Designing a nanobody against a VapC toxin

The target was a VapC family toxin from a type II toxin-antitoxin system of a Chloroflexia bacterium, possibly one domain of the full protein.

Target sequence: MIRTYLDSGVLIAGSRGTPAAVRSVFDLVPDPGRELVSSAFVRLEVLPKAVHHRRLGEVEFYRWVFARVVAWASLDAALVERAEREALDHGLSATDALHVASAIALGAAELVTTERPTKPIHRATGVAVVAL

Starting nanobody (119 residues): QVQLQESGGGLVQAGGSLRLSCAASGITLSNNDMAWYRQTPGKQRERIAIILSGGIIKYVDSVKGRFTISRDDAKNTMYLQMNSLIPEDTAVYYCNLMKPYDFGSENFWGRGTQVTVSS

Modelled complex:
Amino acid sequence: MIRTYLDSGVLIAGSRGTPAAVRSVFDLVPDPGRELVSSAFVRLEVLPKAVHHRRLGEVEFYRWVFARVVAWASLDAALVERAEREALDHGLSATDALHVASAIALGAAELVTTERPTKPIHRATGVAVVAL
Amino acid sequence: QVQLQESGGGLVQAGGSLRLSCAASGITLSNNDMAWYRQTPGKQRERIAIILSGGIIKYVDSVKGRFTISRDDAKNTMYLQMNSLIPEDTAVYYCNLMKPYDFGSENFWGRGTQVTVSS
């Protein structure tokens, strides 16, 4: 089984993206050949806003994905230091760097993103970054 | 209190069929994800088929088109219909139930049933 990290944009696209994006996420999450991993940062990015704005269908979708996550990266000082190195080395935003650092710390084989291949997150070398 | 009980394993000739059953007690199948795993000696358990609580079904390529997972909610039983068996399908087959929580899951396992496919 392949360890797969999904960035927050992938989760958002699965909840309310185009029909093609929704279909891709619904093929990816239940894939028996994949093992989902995530981070406290992803939870923080997507869940509180959806709850606060009473987006119940979106909340239900995120809970559905999170229930299928087998390992979680914590937001601790070591993760932040790794993210800083990734941002320095590859010119990443703080958000992208945290996703990359989390995926690497979890031993993910792939990081799936909604970002086009020309975007900075694809410069990361410690994990294979894959466009959704 | 949650118990999973596999049945239907055995010895079969290549090209043959078997139907595995997994009867659950202490929990309803319809609210949970169910899967079949198999394990050959010296290898990690492989998830080969999954049926989600919402009815989505997925297979790994090696069994797709030959195996069919299904669920009978009235009998609280999951099935694996195994057709066109080949010697590479020889393994211990395990029933798995994943009970979701808000931020994680609890997994329950059967004891496994041996399937042996002779050439």
């Amino acid at each position: 089984m392949i360890r797969t990290y999904l960035d927050s944009g992938v989760l958002i696209a699965g909840s309310r993206g185009t029909p093609a994006a929704v279909r891709s996420v619904f093929d990816l999450v239940p894939d028996p050949g994949r093992e989902l991993v995530s981070s406290a940062f992803v939870r923080l990015e997507v869940l509180p806003k959806a709850v606060h704005h009473r987006r119940l269908g979106e909340v239900e979708f995120y809970r559905w994905v999170f229930a299928r996550v087998v390992a979680w990266a914590s937001l601790d000082a070591a993760l932040v230091e790794r993210a800083e190195r990734e941002a320095l080395d590859h010119g990443l935003s703080a958000t992208d760097a945290l996703h990359v650092a989390s995926a690497i710390a979890l031993g993910a084989a792939e990081l799936v993103t909604t970002e086009r291949p020309t975007k900075p997150i694809h410069r990361a070398t410690g994990v294979a970054v894959v466009a959704l | 209190q949650v118990q999973l009980q596999e049945s239907g394993g055995g010895l079969v000739q290549a090209g043959g069929s078997l139907r595995l059953s997994c009867a659950a007690s202490g929990i309803t199948l319809s609210n949970n994800d169910m899967a079949w795993y198999r394990q050959t000696p010296g290898k990690q358990r492989e998830r080969i088929a999954i049926i989600l609580s919402g009815g989505i079904i997925k297979y790994v390529d090696s069994v797709k088109g030959r195996f069919t997972i299904s669920r009978d909610d009235a009998k609280n039983t999951m099935y694996l219909q195994m057709n066109s068996l080949i010697p590479e399908d020889t393994a211990v087959y395990y029933c798995n139930l994943m009970k979701p929580y808000d931020f994680g899951s609890e997994n329950f396992w059967g004891r496994g049933t041996q399937v042996t496919v002779s050439s």

The site combined a loop running from P30 to G33, its neighbours M1, D27 and R34, and a largely helical surface bearing R43, L47 and much of the stretch from R63 to W72. Both chains are numbered sequentially, so the nanobody's positions follow no antibody numbering scheme. All structures and effects on binding here are a prediction model's presumably reasonable guesses, not measurements.

At the start, the binder's CDR2 and nearby framework residues lay against the target's proline loop, its CDR1 paired with target R68, and its CDR3 reached the helices. Each design was made from, and compared with, the best one so far, called the reference.

Design 1. P100→L/F103→I changed the binder's CDR3, where P100 had only grazed target A67 and F103 had rested against target R43, L47 and F66. For this variant, the interface was predicted to bind better, and it became the reference. L100 packed against target A67 and R68, I103 lay on R43 and W72, and the binder's L52 gained contact with R68. Leucine's longer reach may have helped, but this design could not separate the two substitutions.

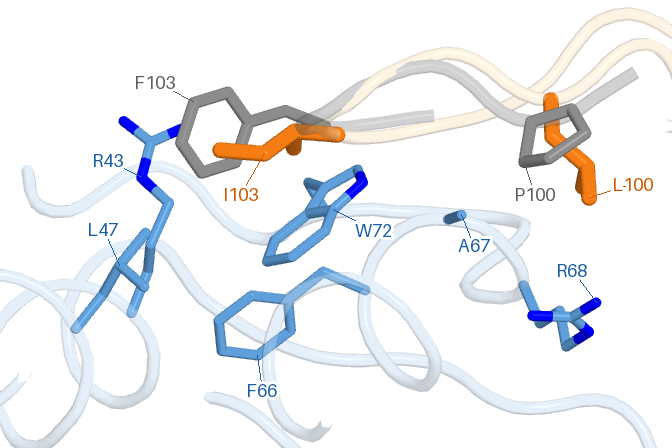
P100→L/F103→I near target R43, L47, F66, A67, R68 and W72, with old side chains gray, new ones orange and target residues blue. In every panel, a dashed line is a polar contact in that particular model; only those that persist from model to model count as bonds in the text.

Design 2. L100→F/I103→V replaced the leucine lying on target A67 and R68 and the isoleucine lying on target R43 and W72. The change was predicted to decrease the binder's affinity sharply, and the reference stood. The variant could not be placed on the target with confidence. A rigid ring may have crowded position 100, valine may have been too short at 103, or both.

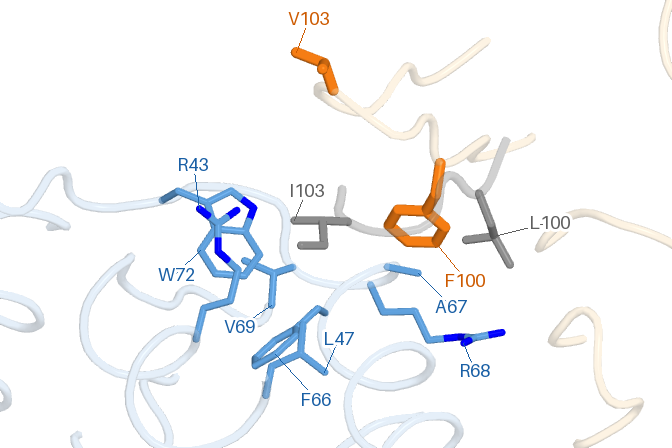
L100→F/I103→V overlaid on the reference pose, near target R43, A67, R68 and W72.

Design 3. D33→I replaced the CDR1 aspartate that formed a salt bridge with target R68. With the reference as the baseline, it lowered predicted affinity greatly and was dropped. No reliable pose emerged. An uncharged, hydrophobic side chain cannot pair with arginine, so the lost salt bridge was the likely cause.

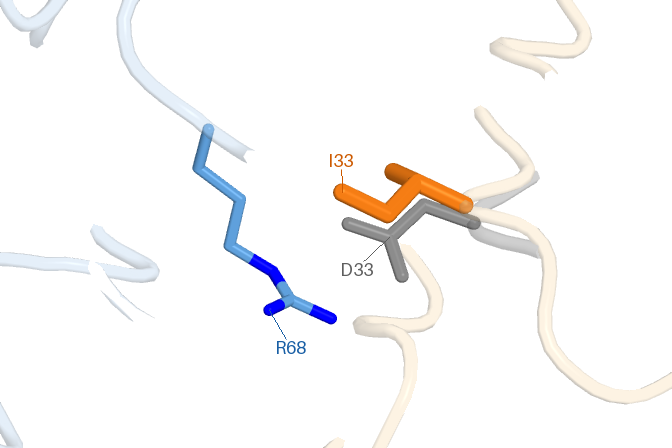
D33→I overlaid on the reference pose, beside target R68.

Design 4. Y59→G removed a CDR2 tyrosine that only brushed target P32. For this variant, the interface was predicted to bind far worse, so the tyrosine stayed. The model found no convincing placement, which so faint a contact does not explain. The ring may have supported the binder's own structure between K58 and V60, both of which faced the target.

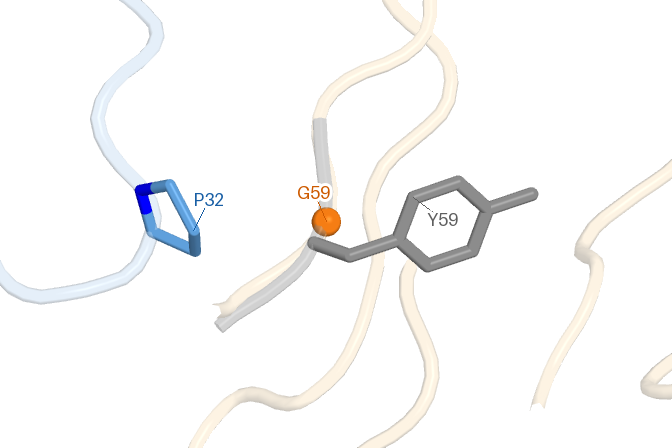
Y59→G overlaid on the reference pose, near target P32.

Design 5. I50→L/K58→I altered CDR2. In the reference, I50 lightly touched target P30, while K58 formed a salt bridge with target D27 and lay along P30 and P32. The pair was predicted to decrease affinity steeply and was not kept. The binder's position became uncertain. Losing lysine's charge and long hydrocarbon stem was a plausible reason, though the change of shape at 50 could also have contributed.

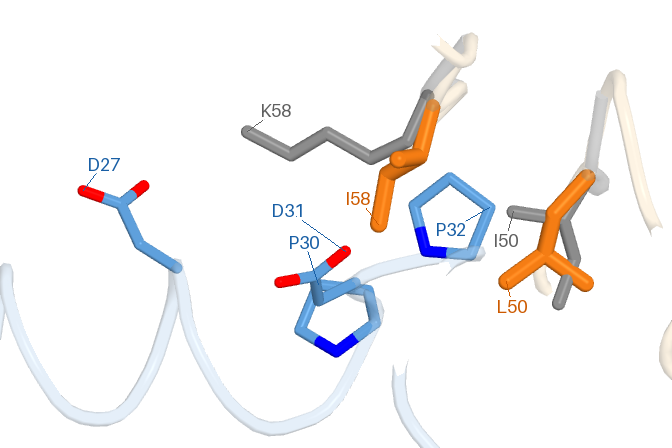
I50→L/K58→I overlaid on the reference pose, near target D27, P30, D31 and P32.

Design 6. L52→I reshaped a CDR2 side chain that packed against target P30, W64 and R68. Relative to the reference, it lowered predicted affinity, and leucine was retained. I52 still met P30 and W64 but no longer R68. The two residues are isomers, but isoleucine branches nearer the backbone, which probably left it less able to span this patch.

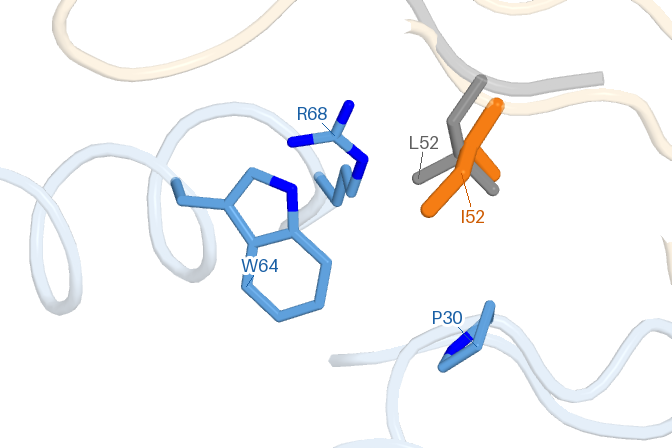
L52→I among target P30, W64 and R68.

Design 7. S53→D/G104→M changed a CDR2 serine at the edge of target R68 and a CDR3 glycine whose backbone hydrogen-bonded to that of target F66. For this variant, the interface was predicted to bind much worse, and it was set aside. No trustworthy pose was obtained. Aspartate near arginine might seem attractive, but any benefit could have been overwhelmed by adding a side chain where the backbones met.

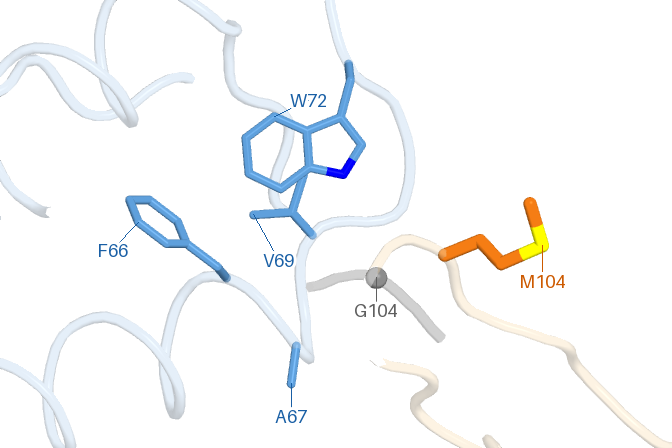
G104→M overlaid on the reference pose, near target F66, A67, V69 and W72.

Design 8. S53→D/G104→T again replaced the serine beside target R68 and the glycine bonded to target F66. This change was predicted to decrease the binder's affinity severely, leaving the reference in place. The pose was again unreliable. Threonine, though smaller than methionine, may still have been too bulky, but because both designs carried D53, neither position could be singled out.

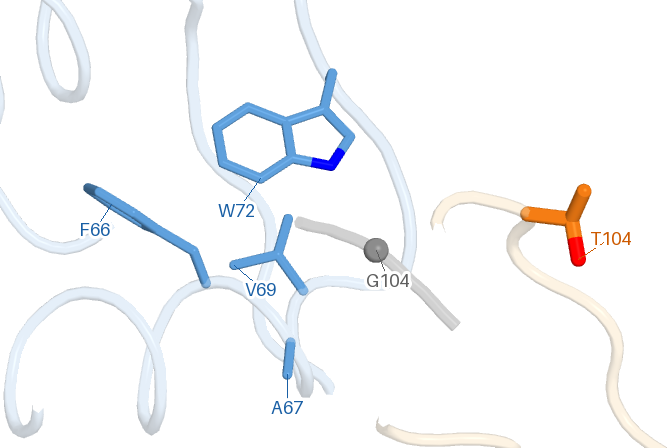
G104→T overlaid on the reference pose, near target F66, A67, V69 and W72.

Design 9. D33→W/G104→S replaced the binder's salt-bridge partner for target R68 and the glycine bonded to target F66. Against the reference, the pair lowered predicted affinity by a wide margin and was discarded. The model could not settle on a complex. Tryptophan can stack on arginine but cannot balance its charge, and design 3 suggested that losing D33 might be enough, whatever the serine did.

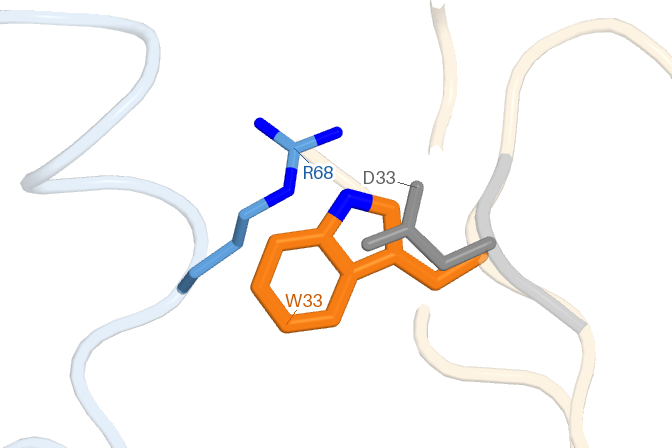
D33→W overlaid on the reference pose, beside target R68.

Design 10. K58→D reversed the charge of the binder lysine that paired with target D27 and packed along P30 and P32. For this variant, the interface was predicted to bind far worse, and lysine stayed. No dependable placement was found. Aspartate would be expected to repel D27 and cover less of the prolines. Unlike design 5, this tested position 58 alone.

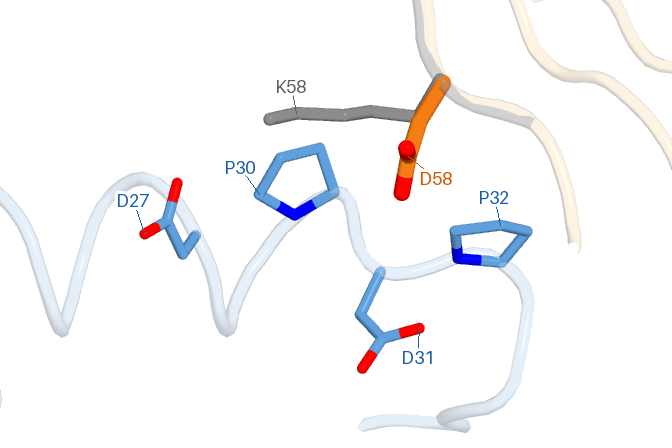
K58→D overlaid on the reference pose, near target D27, P30, D31 and P32.

Design 11. D102→N neutralised a CDR3 aspartate that sat loosely by target R63, F66 and A67. The change was predicted to leave the binder's affinity about the same, and the reference was kept. N102 made the same glancing contacts, suggesting that the charge contributed little in this pose.

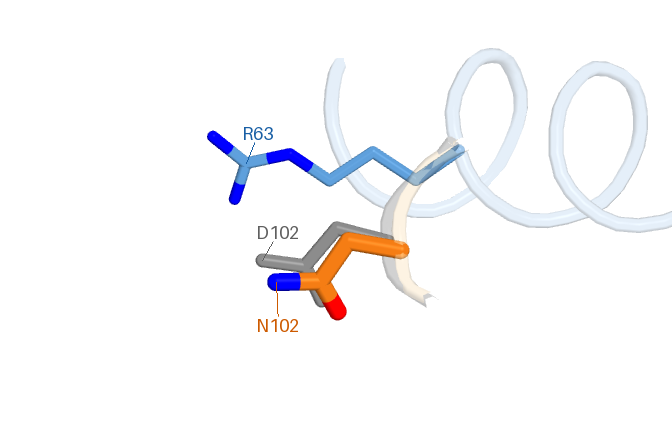
D102→N near target R63.

Design 12. S105→N lengthened a CDR3 side chain that scarcely reached target A67 and V69. With the reference as the baseline, it raised predicted affinity greatly, and this design became the new reference. N105 hydrogen-bonded to the backbone of both target residues. Asparagine reaches farther than serine, and its amide can both donate and accept hydrogen bonds, which probably suited the exposed backbone where the target's helix ended.

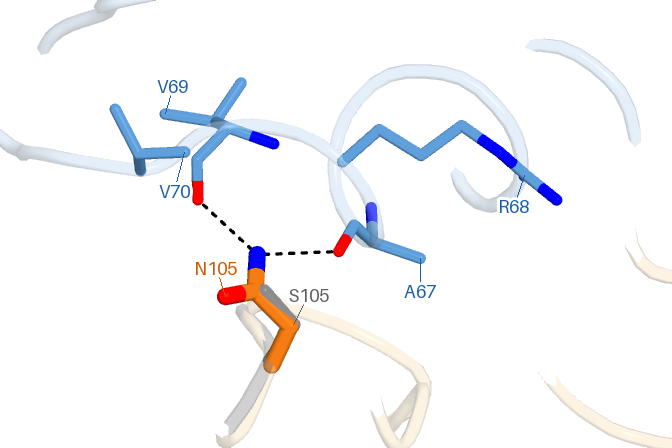
S105→N beside target A67, R68, V69 and V70.

Design 13. G104→A added just a methyl group to the binder glycine whose backbone bonded to target F66. For this variant, the interface was predicted to bind far worse, so glycine remained. The complex could not be modelled confidently. Here position 104 was tested alone, with the smallest possible addition. Either space was very tight or the loop needed a backbone shape that glycine adopts most easily, and both readings fit designs 7 to 9.

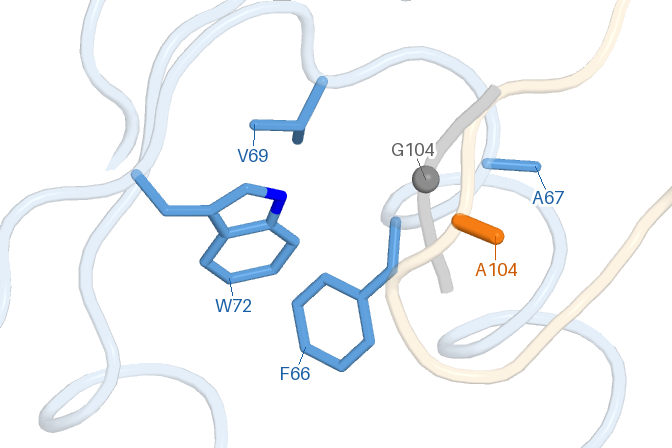
G104→A near target F66, A67, V69 and W72.

Design 14. Y59→R put a long, charged side chain in place of the CDR2 tyrosine that skimmed target P32. The change was predicted to decrease the binder's affinity strongly and was not carried forward. R59 also skimmed P32, but the binder's I50 lost the packing it had on that proline in the current reference. Together with design 4, this suggested that tyrosine worked indirectly, by holding its neighbours in place.

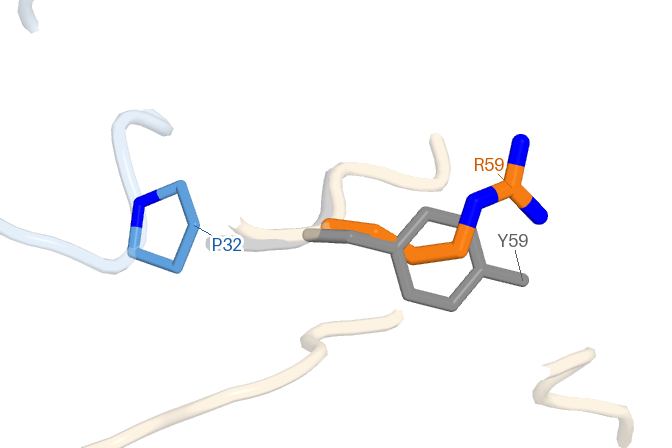
Y59→R near target P32.

Design 15. V replaced I at CDR2 position 56 (I56→V), trimming a side chain that rested on target P30. It kept predicted affinity near baseline, and the reference was unchanged. V56 had no consistent contact with the target, and the binder's L52 lost touch with R68. These contacts apparently mattered little here, which cautions against blaming design 6 on the lost R68 contact alone.

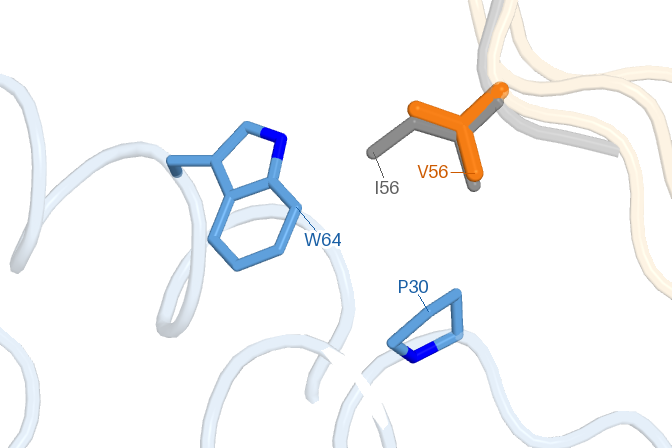
I56→V near target P30 and W64.

Design 16. I103→F restored the starting residue in CDR3, where isoleucine by now packed against target R43, F66 and W72. For this variant, the interface was predicted to bind better, and it became the reference. F103 kept those contacts, added L47, and hydrogen-bonded through its backbone to W72, although the binder's G104 lost its bond to F66. The larger ring probably filled this partly aromatic patch more fully. In hindsight, the gain in design 1 likely came from L100.

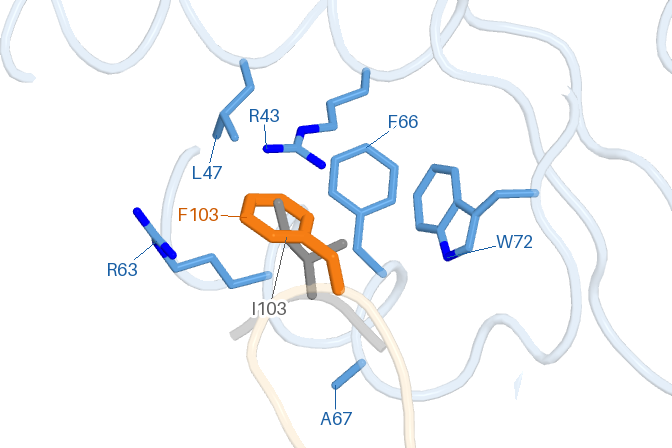
I103→F among target R43, L47, R63, F66, A67 and W72.

Design 17. L100→M exchanged the CDR3 leucine on target A67 and R68 for an unbranched side chain. The change was predicted to decrease the binder's affinity, and leucine was kept. M100 touched the same residues, so the contacts did not explain the loss. Methionine may have fitted less snugly or given up more flexibility on binding.

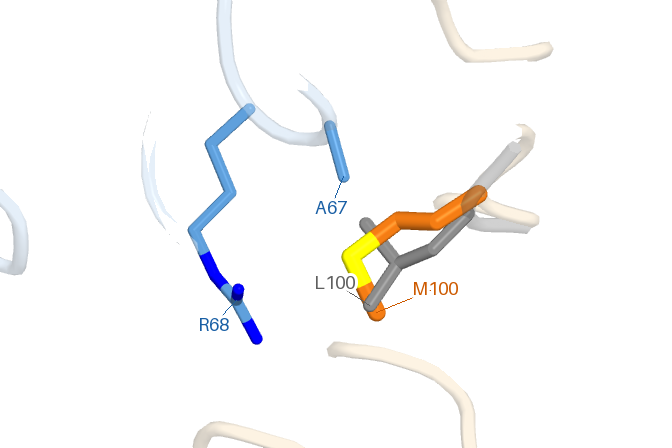
L100→M beside target A67 and R68.

The best design overall was design 16, which differed from the start only by P100→L/S105→N. It was predicted to bind far better than the starting nanobody, with a confidently modelled interface.

Final sequence: QVQLQESGGGLVQAGGSLRLSCAASGITLSNNDMAWYRQTPGKQRERIAIILSGGIIKYVDSVKGRFTISRDDAKNTMYLQMNSLIPEDTAVYYCNLMKLYDFGNENFWGRGTQVTVSS

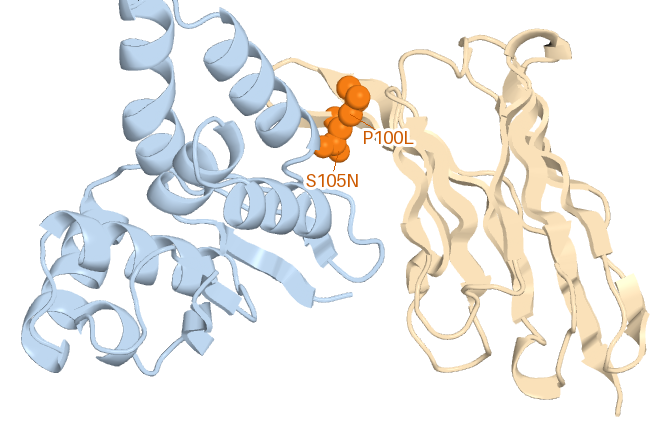
The final complex, with the target pale blue, the binder pale orange and the side chains that differ from the start as orange spheres.

Against this target, the predictions favored a binder with complementary charges at two places: aspartate at 33 for target R68, and lysine at 58 for target D27. Around the target's P30 and P32, they favored close packing by the binder's I50, L52, K58 and V60. Framework R47 also hydrogen-bonded to the target backbone at D31, P32 and R34, though neither it nor V60 was varied. In CDR3, they favored a branched hydrophobic leucine at 100 against target A67 and R68, an aromatic ring at 103 among R43, L47, F66 and W72, and asparagine's amide at 105 for the backbone of A67 and V69.

Binder positions 56 and 102 tolerated conservative substitutions, although D102 was tested only before it formed the salt bridge with target R63 seen in the final model. The predictions argued against removing or reversing the charges at 33 and 58, swapping leucine at 52 or 100 for a near relative, adding any side chain at 104, and replacing Y59, which mattered despite hardly touching the target.